Swapping residues in a minibinder for an Acinetobacter DNA-binding protein

The surface this minibinder covers is rich in lysine and arginine. It belongs to a DNA-binding protein from Acinetobacter, and takes in the amino-terminal region, the face of a helix and a later loop. The structures and outcomes here are all computed rather than measured, so every effect on binding is a prediction.

Target: MSRLTKLDRMTHAEKEAAKKEFWEAADNQTFPPETVAIVMHVSLPWLQKKRCEGGGIPFSKPHKRQVNYMKSDVLAYIEQNKMAHTA

Starting binder: MSLKEAFELLEDRFEEVTYSSPEKFNDTISEALEIILKNYNPSDEKEIEIKKDLKEYAERVRDVIRRGGESEKVQSLKVELSEILDDMEALLQ

Folding the sequences together gives this model.
């Protein structure tokens, strides 16, 4: 039986607040994987896989087990994938 | 083995292999868990819960290996282990 992730334990209100914070943030503000997963409608394992394989959103690791994504990099990735779909 | 020693061993191995192949991750983490589960025998209620989590996690790793070590399932194992390490670290504070 799998453990619930931090994302799974977040309430609807907490997820909505995370989305609001992301969209209101400056372009250079950084966010944890949970926020990015919420915004992009993807899973935490999906983000982990992209970090391991490459070709995903650029990220930084300020500490052990800590991953940060910059808002502008997240947005760029989203836009790139919209264009890839129409191609 | 203390909680601190278990945490440091597991964290060091996790950081070593988190971006490695699924097979390398599974092998390295299974080895660390084997050592911890044999030698980490706490009396404290919160630490007993940590050991329970580690035992269940070790079973999931073994299960994933038995089924061929699918990349997506291993990525889920990495996310789960990171959160277990966070719980261990919080208990050390």
């Amino acid at each position: 039986m799998s453990r619930l992730t931090k994302l799974d334990r977040m309430t609807h209100a907490e997820k909505e607040a995370a989305k609001k914070e992301f969209w209101e943030a400056a372009d250079n503000q950084t966010f944890p994987p949970e926020t990015v997963a919420i915004v992009m409608h993807v899973s935490l394992p999906w983000l982990q896989k992209k970090r391991c394989e490459g070709g995903g959103i650029p990220f930084s690791k300020p500490h052990k087990r800590q991953v940060n994504y910059m808002k502008s990099d997240v947005l760029a990735y989203i836009e790139q994938n919209k264009m890839a779909h129409t191609a | 083995m203390s909680l601190k020693e278990a945490f440091e061993l597991l964290e060091d191995r996790f950081e070593e292999v988190t971006y490695s192949s699924p097979e390398k991750f599974n092998d390295t983490i299974s080895e660390a868990l084997e050592i911890i589960l044999k030698n980490y025998n706490p009396s404290d209620e919160k630490e007993i819960e940590i050991k329970k989590d580690l035992k269940e996690y070790a079973e999931r790793v073994r299960d994933v290996i038995r089924r061929g070590g699918e990349s997506e399932k291993v990525q889920s194992l990495k996310v789960e282990l990171s959160e277990i390490l966070d719980d261990m670290e919080a208990l050390l504070q």

The 93-residue binder lays helix 4 across this surface, while helix 1 and the loop after it meet the target around Lys61, Lys64 and Arg65. Each step makes swaps in the incumbent, the best binder so far, and is judged against it.

1. Would Thr18Glu, Asp53Phe and Ile84Val together mature affinity? Yes, predicted affinity rises, and this becomes the incumbent. Binder loop residue 18 trades a hydrogen bond to target Gln48 for a salt bridge with target Lys61. Phe53 in helix 3 settles against target Arg3, which the aspartate only grazed, while the shorter Val84 in helix 4 lets go of that arginine. No one swap can be given the credit.

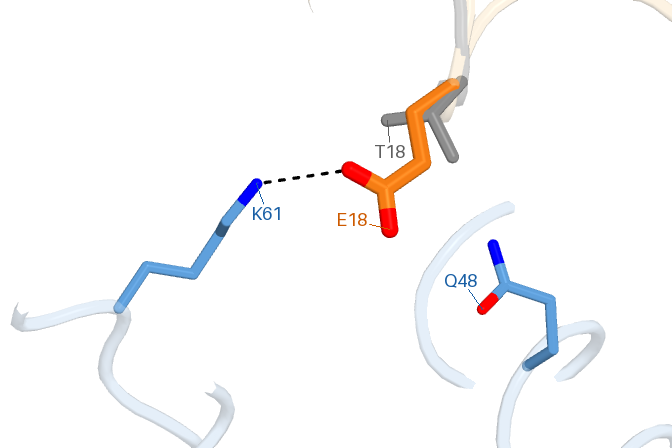
Thr18Glu with target Gln48 and Lys61, the old side chain in gray, the new in orange and target residues in blue. Dashes in these pictures mark polar contacts in a single prediction; the text goes by what most predictions agree on, which may be fewer bonds.

2. Is binding enhanced by Glu83Asp? No, predicted binding is essentially unaltered, and the incumbent stays. The shorter acid in helix 4 still rests on target Thr5 and hydrogen-bonds to the backbone of target Lys6. It gives up packing on that lysine and a salt bridge with target Arg9, apparently at little cost.

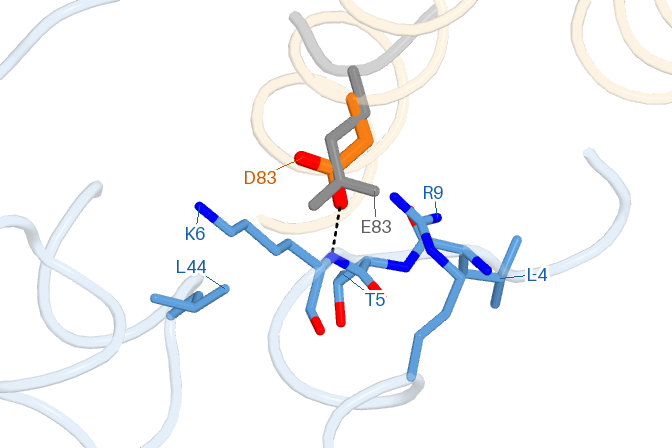
Glu83Asp with target Leu4, Thr5, Lys6, Arg9 and Leu44.

3. Is it true that Tyr19Asp, Phe53Asp and Ser82Asn would impair recognition of the target? True, modelled recognition is impaired. The binder's loop residue Tyr19 lies against target Arg51, Cys52 and Lys61, whereas aspartate only brushes the cysteine. Binder Asp53 swaps packing on target Arg3 for a salt bridge, and binder Asn82 hydrogen-bonds to target Arg65. These polar gains seem not to repay the lost aromatic packing.

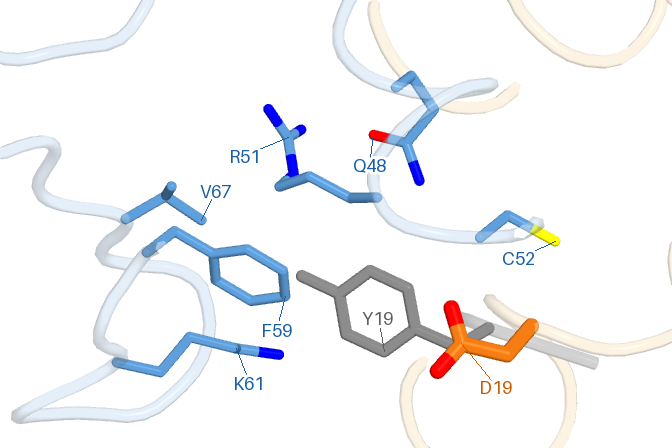
Tyr19Asp with target residues including Arg51, Cys52 and Lys61.

4. Would Glu11Arg, Lys51Tyr, Gln75Glu and Glu83Asp count as affinity-maturing? No, they sharply erode predicted affinity, and the binder cannot be placed reliably. Glu11 in helix 1 pairs with target Lys64 and Arg65, so an arginine there may be repelled. Binder Gln75, which lies on the target helix, also changes, while binder Lys51 has no lasting contact to lose.

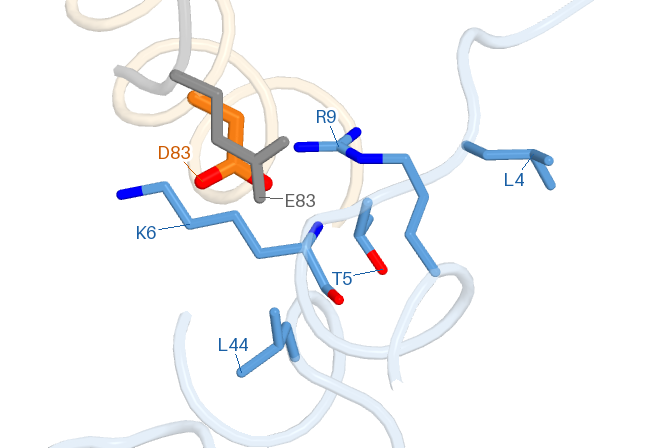
Glu83Asp, laid onto the earlier design's pose, near target Thr5, Lys6 and Arg9.

5. Is binding enhanced by Glu80Trp? Yes, predicted binding is enhanced, and the swap is carried forward. The glutamate in helix 4 only skims target Ser2 and Arg3, but tryptophan rests against target Met1 and Thr5. Its broad ring probably buries surface on the target's amino-terminal segment that the acid leaves exposed.

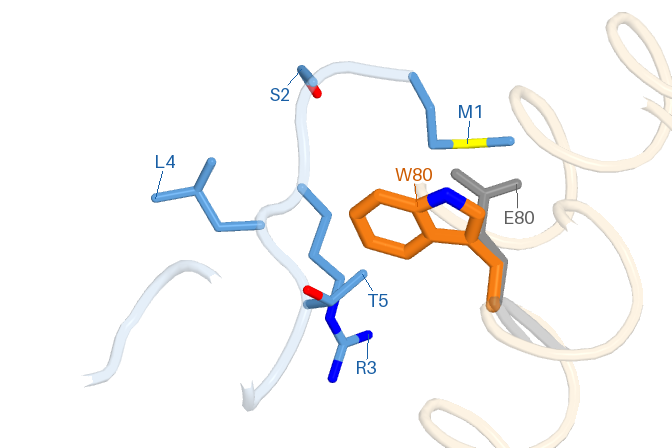
Glu80Trp with target Met1 through Thr5.

6. Is it true that Tyr57Phe would impair recognition? True, recognition is predicted to suffer. Without its hydroxyl, this helix 3 residue loses a faint contact with target Met1, and binder Ser76 also comes off target Pro45. Such small changes do not clearly explain the result.

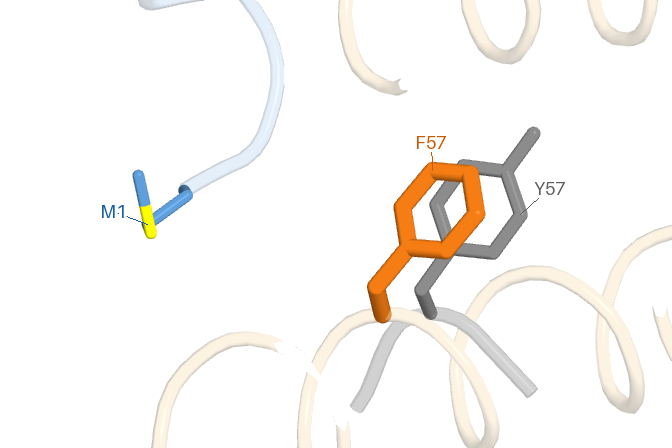
Tyr57Phe with target Met1.

7. Would Glu72Asp be an affinity-maturing change? No, predicted affinity stays flat, and the swap is not kept. The shorter acid in helix 4 stops packing against target Lys49 but retains their salt bridge, suggesting that charge matters more than length here.

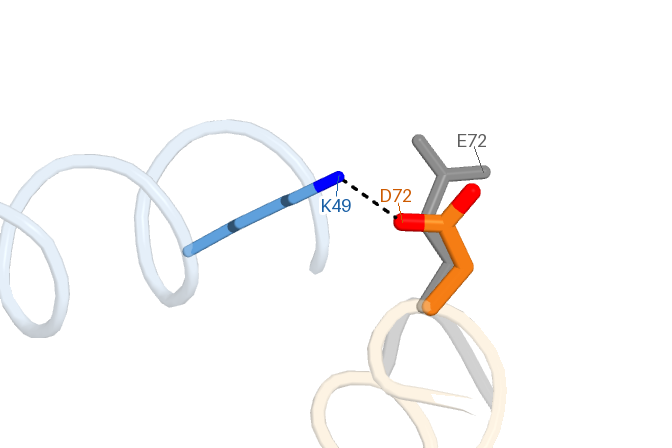
Glu72Asp with target Lys49.

8. Is binding enhanced by Tyr57Arg, Gln75Ile and Glu83Phe? No, modelled binding is greatly diminished. Binder Phe83 lies against target Leu4 and Thr5, but its ring cannot replace the acid's hydrogen bond to the backbone of target Lys6. Binder Ile75 loses target Gln48, and binder Arg57 finds no stable partner. Despite some new packing elsewhere, the salt bridges from binder Glu11 to target Lys64 and from binder Glu18 to target Lys61 also disappear.

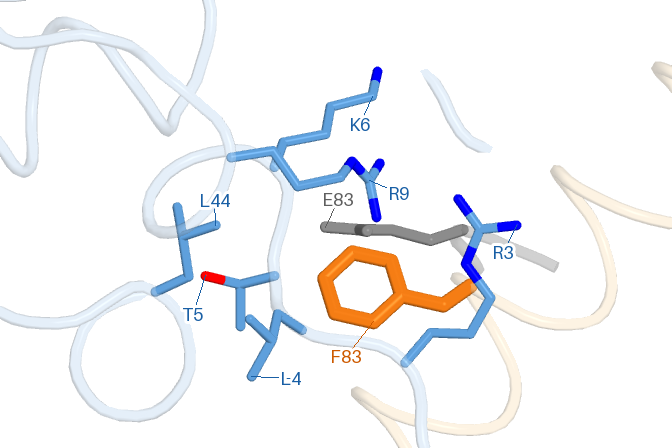
Glu83Phe with target residues including Leu4, Thr5 and Lys6.

9. Is it true that Phe7Pro, Glu11Arg, Ser76Ala and Asp86Glu would impair recognition? True, predicted recognition is severely impaired, and no dependable complex emerges. In the incumbent, Phe7, Glu11 and Asp86 all engage target Arg65, and Ser76 touches target Pro45. Proline may distort helix 1 and arginine may repel the basic target loop, but neither is tested alone.

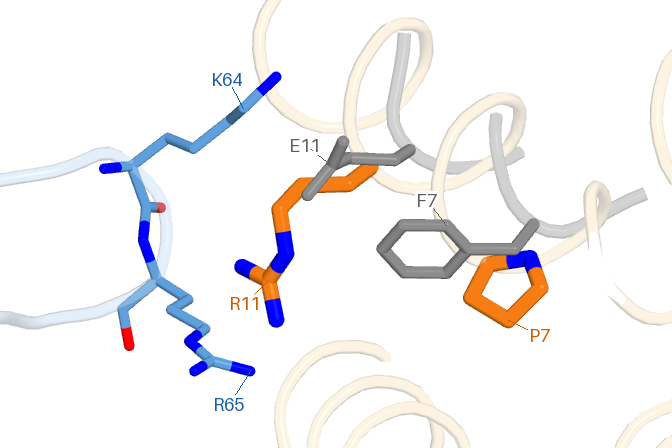
Glu11Arg and Phe7Pro with target Lys64 and Arg65.

10. Would Glu18Thr, Glu49Lys and Trp80Glu mature affinity? No, they erode computed affinity heavily. Binder residue 18 returns to hydrogen bonding with target Gln48 and abandons target Lys61, while binder residue 80 loses its hold on target Met1 and Thr5. The new lysine in helix 3 hardly reaches that methionine. Given step 5, removing the tryptophan probably explains part of the decline.

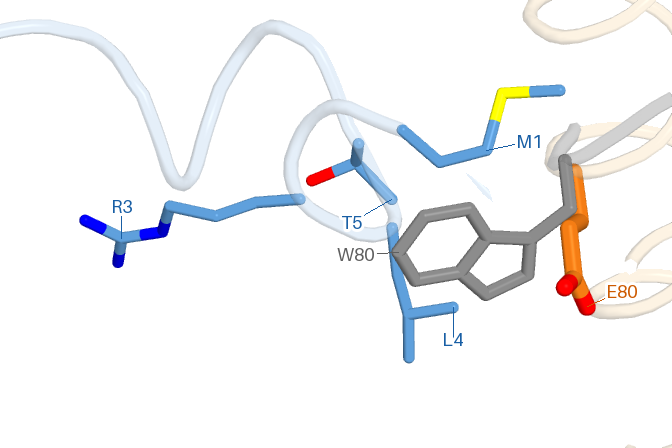
Trp80Glu with target Met1, Arg3, Leu4 and Thr5.

11. Is binding enhanced by Tyr19Lys? No, predicted binding is greatly diminished, and the binder's placement becomes uncertain. The tyrosine ring lies against target Arg51, Cys52 and Lys61. Lysine offers no flat face and brings a positive charge toward two basic residues, both plausible reasons why a single swap costs so much.

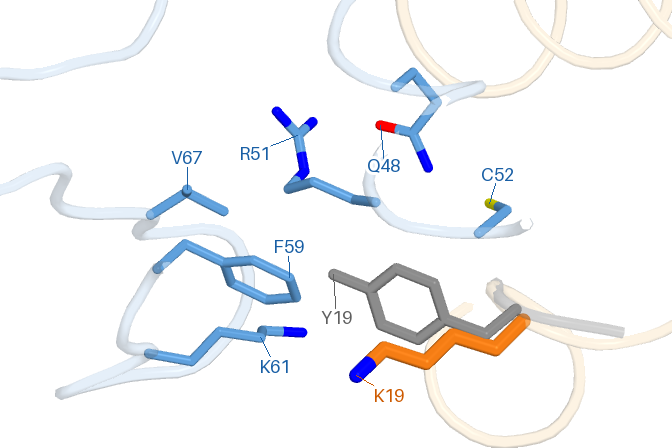
Tyr19Lys, laid onto the earlier design's pose, near target Arg51, Cys52 and Lys61.

12. Is it true that Glu89Tyr would impair recognition? True, modelled recognition weakens. The glutamate in helix 4 forms a salt bridge with target Arg65, which tyrosine merely grazes. A new hydrogen bond from binder Glu18 to target Gln48 apparently does not make up for the lost charge pair.

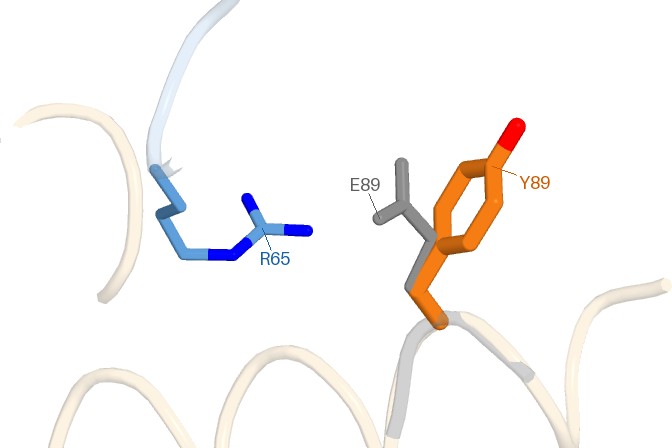
Glu89Tyr with target Arg65.

13. Would Glu11Asp, Glu72Asp, Ser76Ala and Glu83Asp count as affinity-maturing? Yes, they mature predicted affinity, and all four enter the incumbent. Binder Asp11 leaves target Lys64 and now packs against target Arg65 as well as pairing with it. Binder Asp72 keeps the bridge to target Lys49, and binder Ala76 still sits on target Pro45. Binder Asp83 retains the backbone hydrogen bond and, like binder Asp87, gains a bridge to target Arg9, while binder Tyr19 adds a hydrogen bond to target Arg51. Glu72Asp and Glu83Asp each change little alone, so the benefit may come from the other swaps or from the combination.

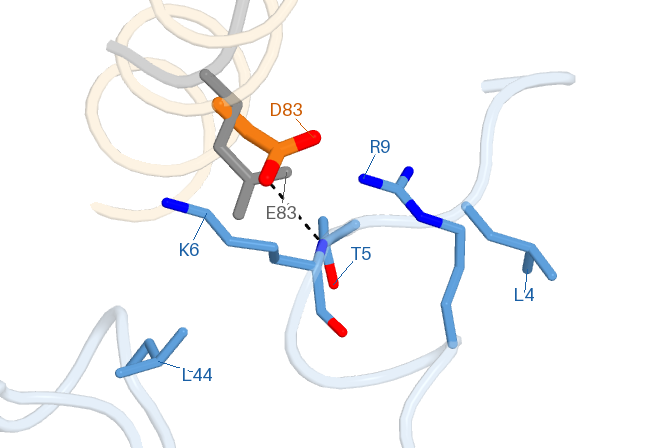
Glu83Asp with target Leu4, Thr5, Lys6, Arg9 and Leu44.

14. Is binding enhanced by Ser82Asp? No, computed binding is sharply diminished. The serine in helix 4 scarcely meets target Arg65, whereas aspartate forms a salt bridge with it. Binder Asp11 gains a bridge to target Lys64, but it and binder Phe7 stop packing on target Arg65, and binder Asp87 loses target Arg9. Another acid may upset an already well-surrounded arginine.

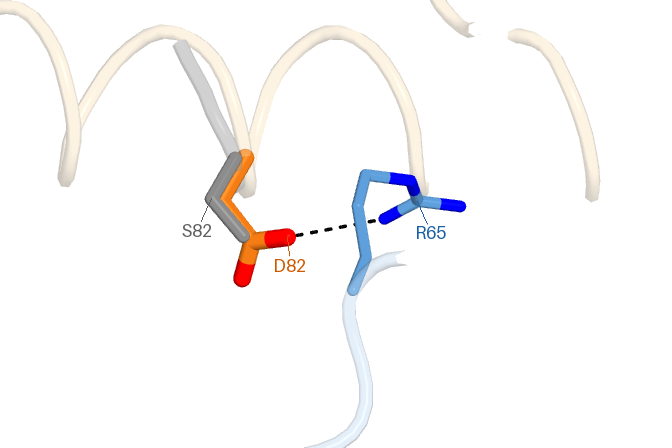
Ser82Asp with target Arg65.

15. Is it true that Glu15Phe, Glu18Lys, Tyr19Phe and Asp87Pro would impair recognition? True, predicted recognition is badly impaired, with no trustworthy bound arrangement. The swaps remove both acids that pair with target Lys61, the hydroxyl near target Arg51, and the acid bridging target Arg3 and Arg9. Proline may also disrupt helix 4. These effects cannot be separated.

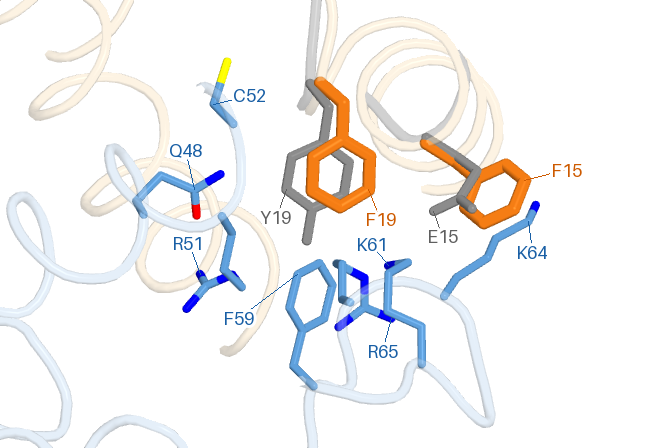
Tyr19Phe and Glu15Phe, laid onto the earlier design's pose, near target Arg51, Lys61 and Lys64.

16. Would Asp86Tyr mature affinity? No, it strongly erodes predicted affinity. The aspartate in helix 4 bridges target Lys6 and Arg65, linking two parts of the site, while tyrosine makes only a hydrogen bond to that arginine's backbone. Other binder contacts with target Met1, Ser2 and Thr5 lapse too, so the bulky ring may shift the fit.

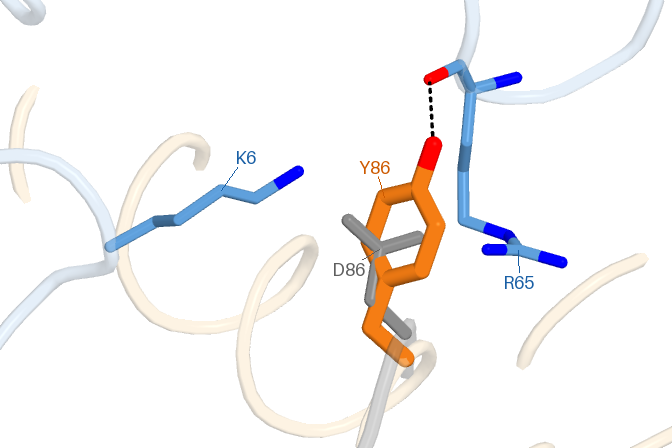
Asp86Tyr with target Lys6 and Arg65.

17. Is binding enhanced by Glu15Ala, Tyr19Glu and Ser71Trp? No, modelled binding is much diminished, and the complex is left uncertain. Alanine removes an acid paired with target Lys61, and glutamate replaces the ring lying against that lysine. Tryptophan adds bulk in helix 4 where serine just reaches target Lys49 and Glu53. Losing the tyrosine is a likely contributor, though not isolated here.

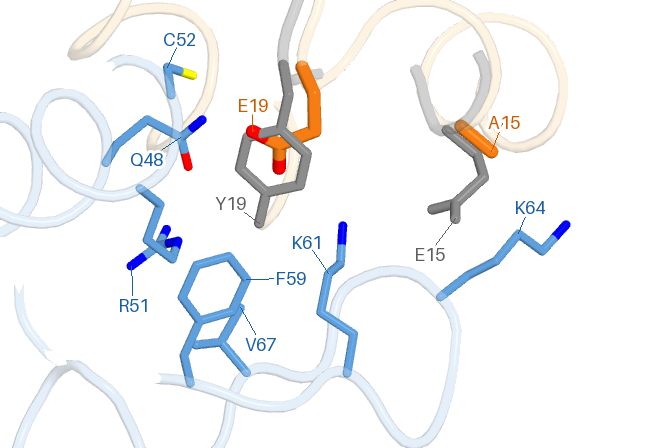
Tyr19Glu and Glu15Ala with target residues including Arg51, Lys61 and Lys64.

The best design is the incumbent from step 13, which is predicted to bind far better than the starting binder. It carries Glu11Asp, Thr18Glu, Asp53Phe, Glu72Asp, Ser76Ala, Glu80Trp, Glu83Asp and Ile84Val.

Final binder: MSLKEAFELLDDRFEEVEYSSPEKFNDTISEALEIILKNYNPSDEKEIEIKKFLKEYAERVRDVIRRGGESDKVQALKVWLSDVLDDMEALLQ

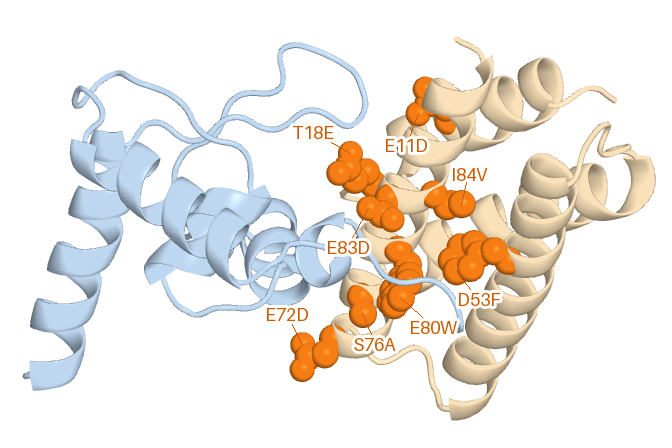
The final complex, with the target pale blue, the binder pale orange and the side chains that differ from the start as orange spheres.

The predictions favor a binder that meets this basic surface with well-placed acids. Binder positions 11, 86 and 89 pair with target Arg65, 15 and 18 with target Lys61, 72 with target Lys49, and 83 and 87 with target Arg9. Single swaps give the clearest support for the acids at 86 and 89, while either aspartate or glutamate serves at 72 and 83.

They also favor aromatic rings at particular places: binder Tyr19 against target Arg51, Cys52 and Lys61, and binder Trp80 on the target's amino-terminal segment, alongside binder Phe53 and Tyr57. Binder Phe7, Phe14 and Leu85 pack around target Arg65, and binder Gln75, Ala76 and Val79 cover target Pro45.

The predictions argue against a charged residue at binder position 19, phenylalanine at 57, tyrosine at 86 or 89, and an extra acid at 82, even though it makes a salt bridge. Positive charges at 11 or 18 and prolines in the contacting helices also look unfavorable, although they appear only in combination with other swaps.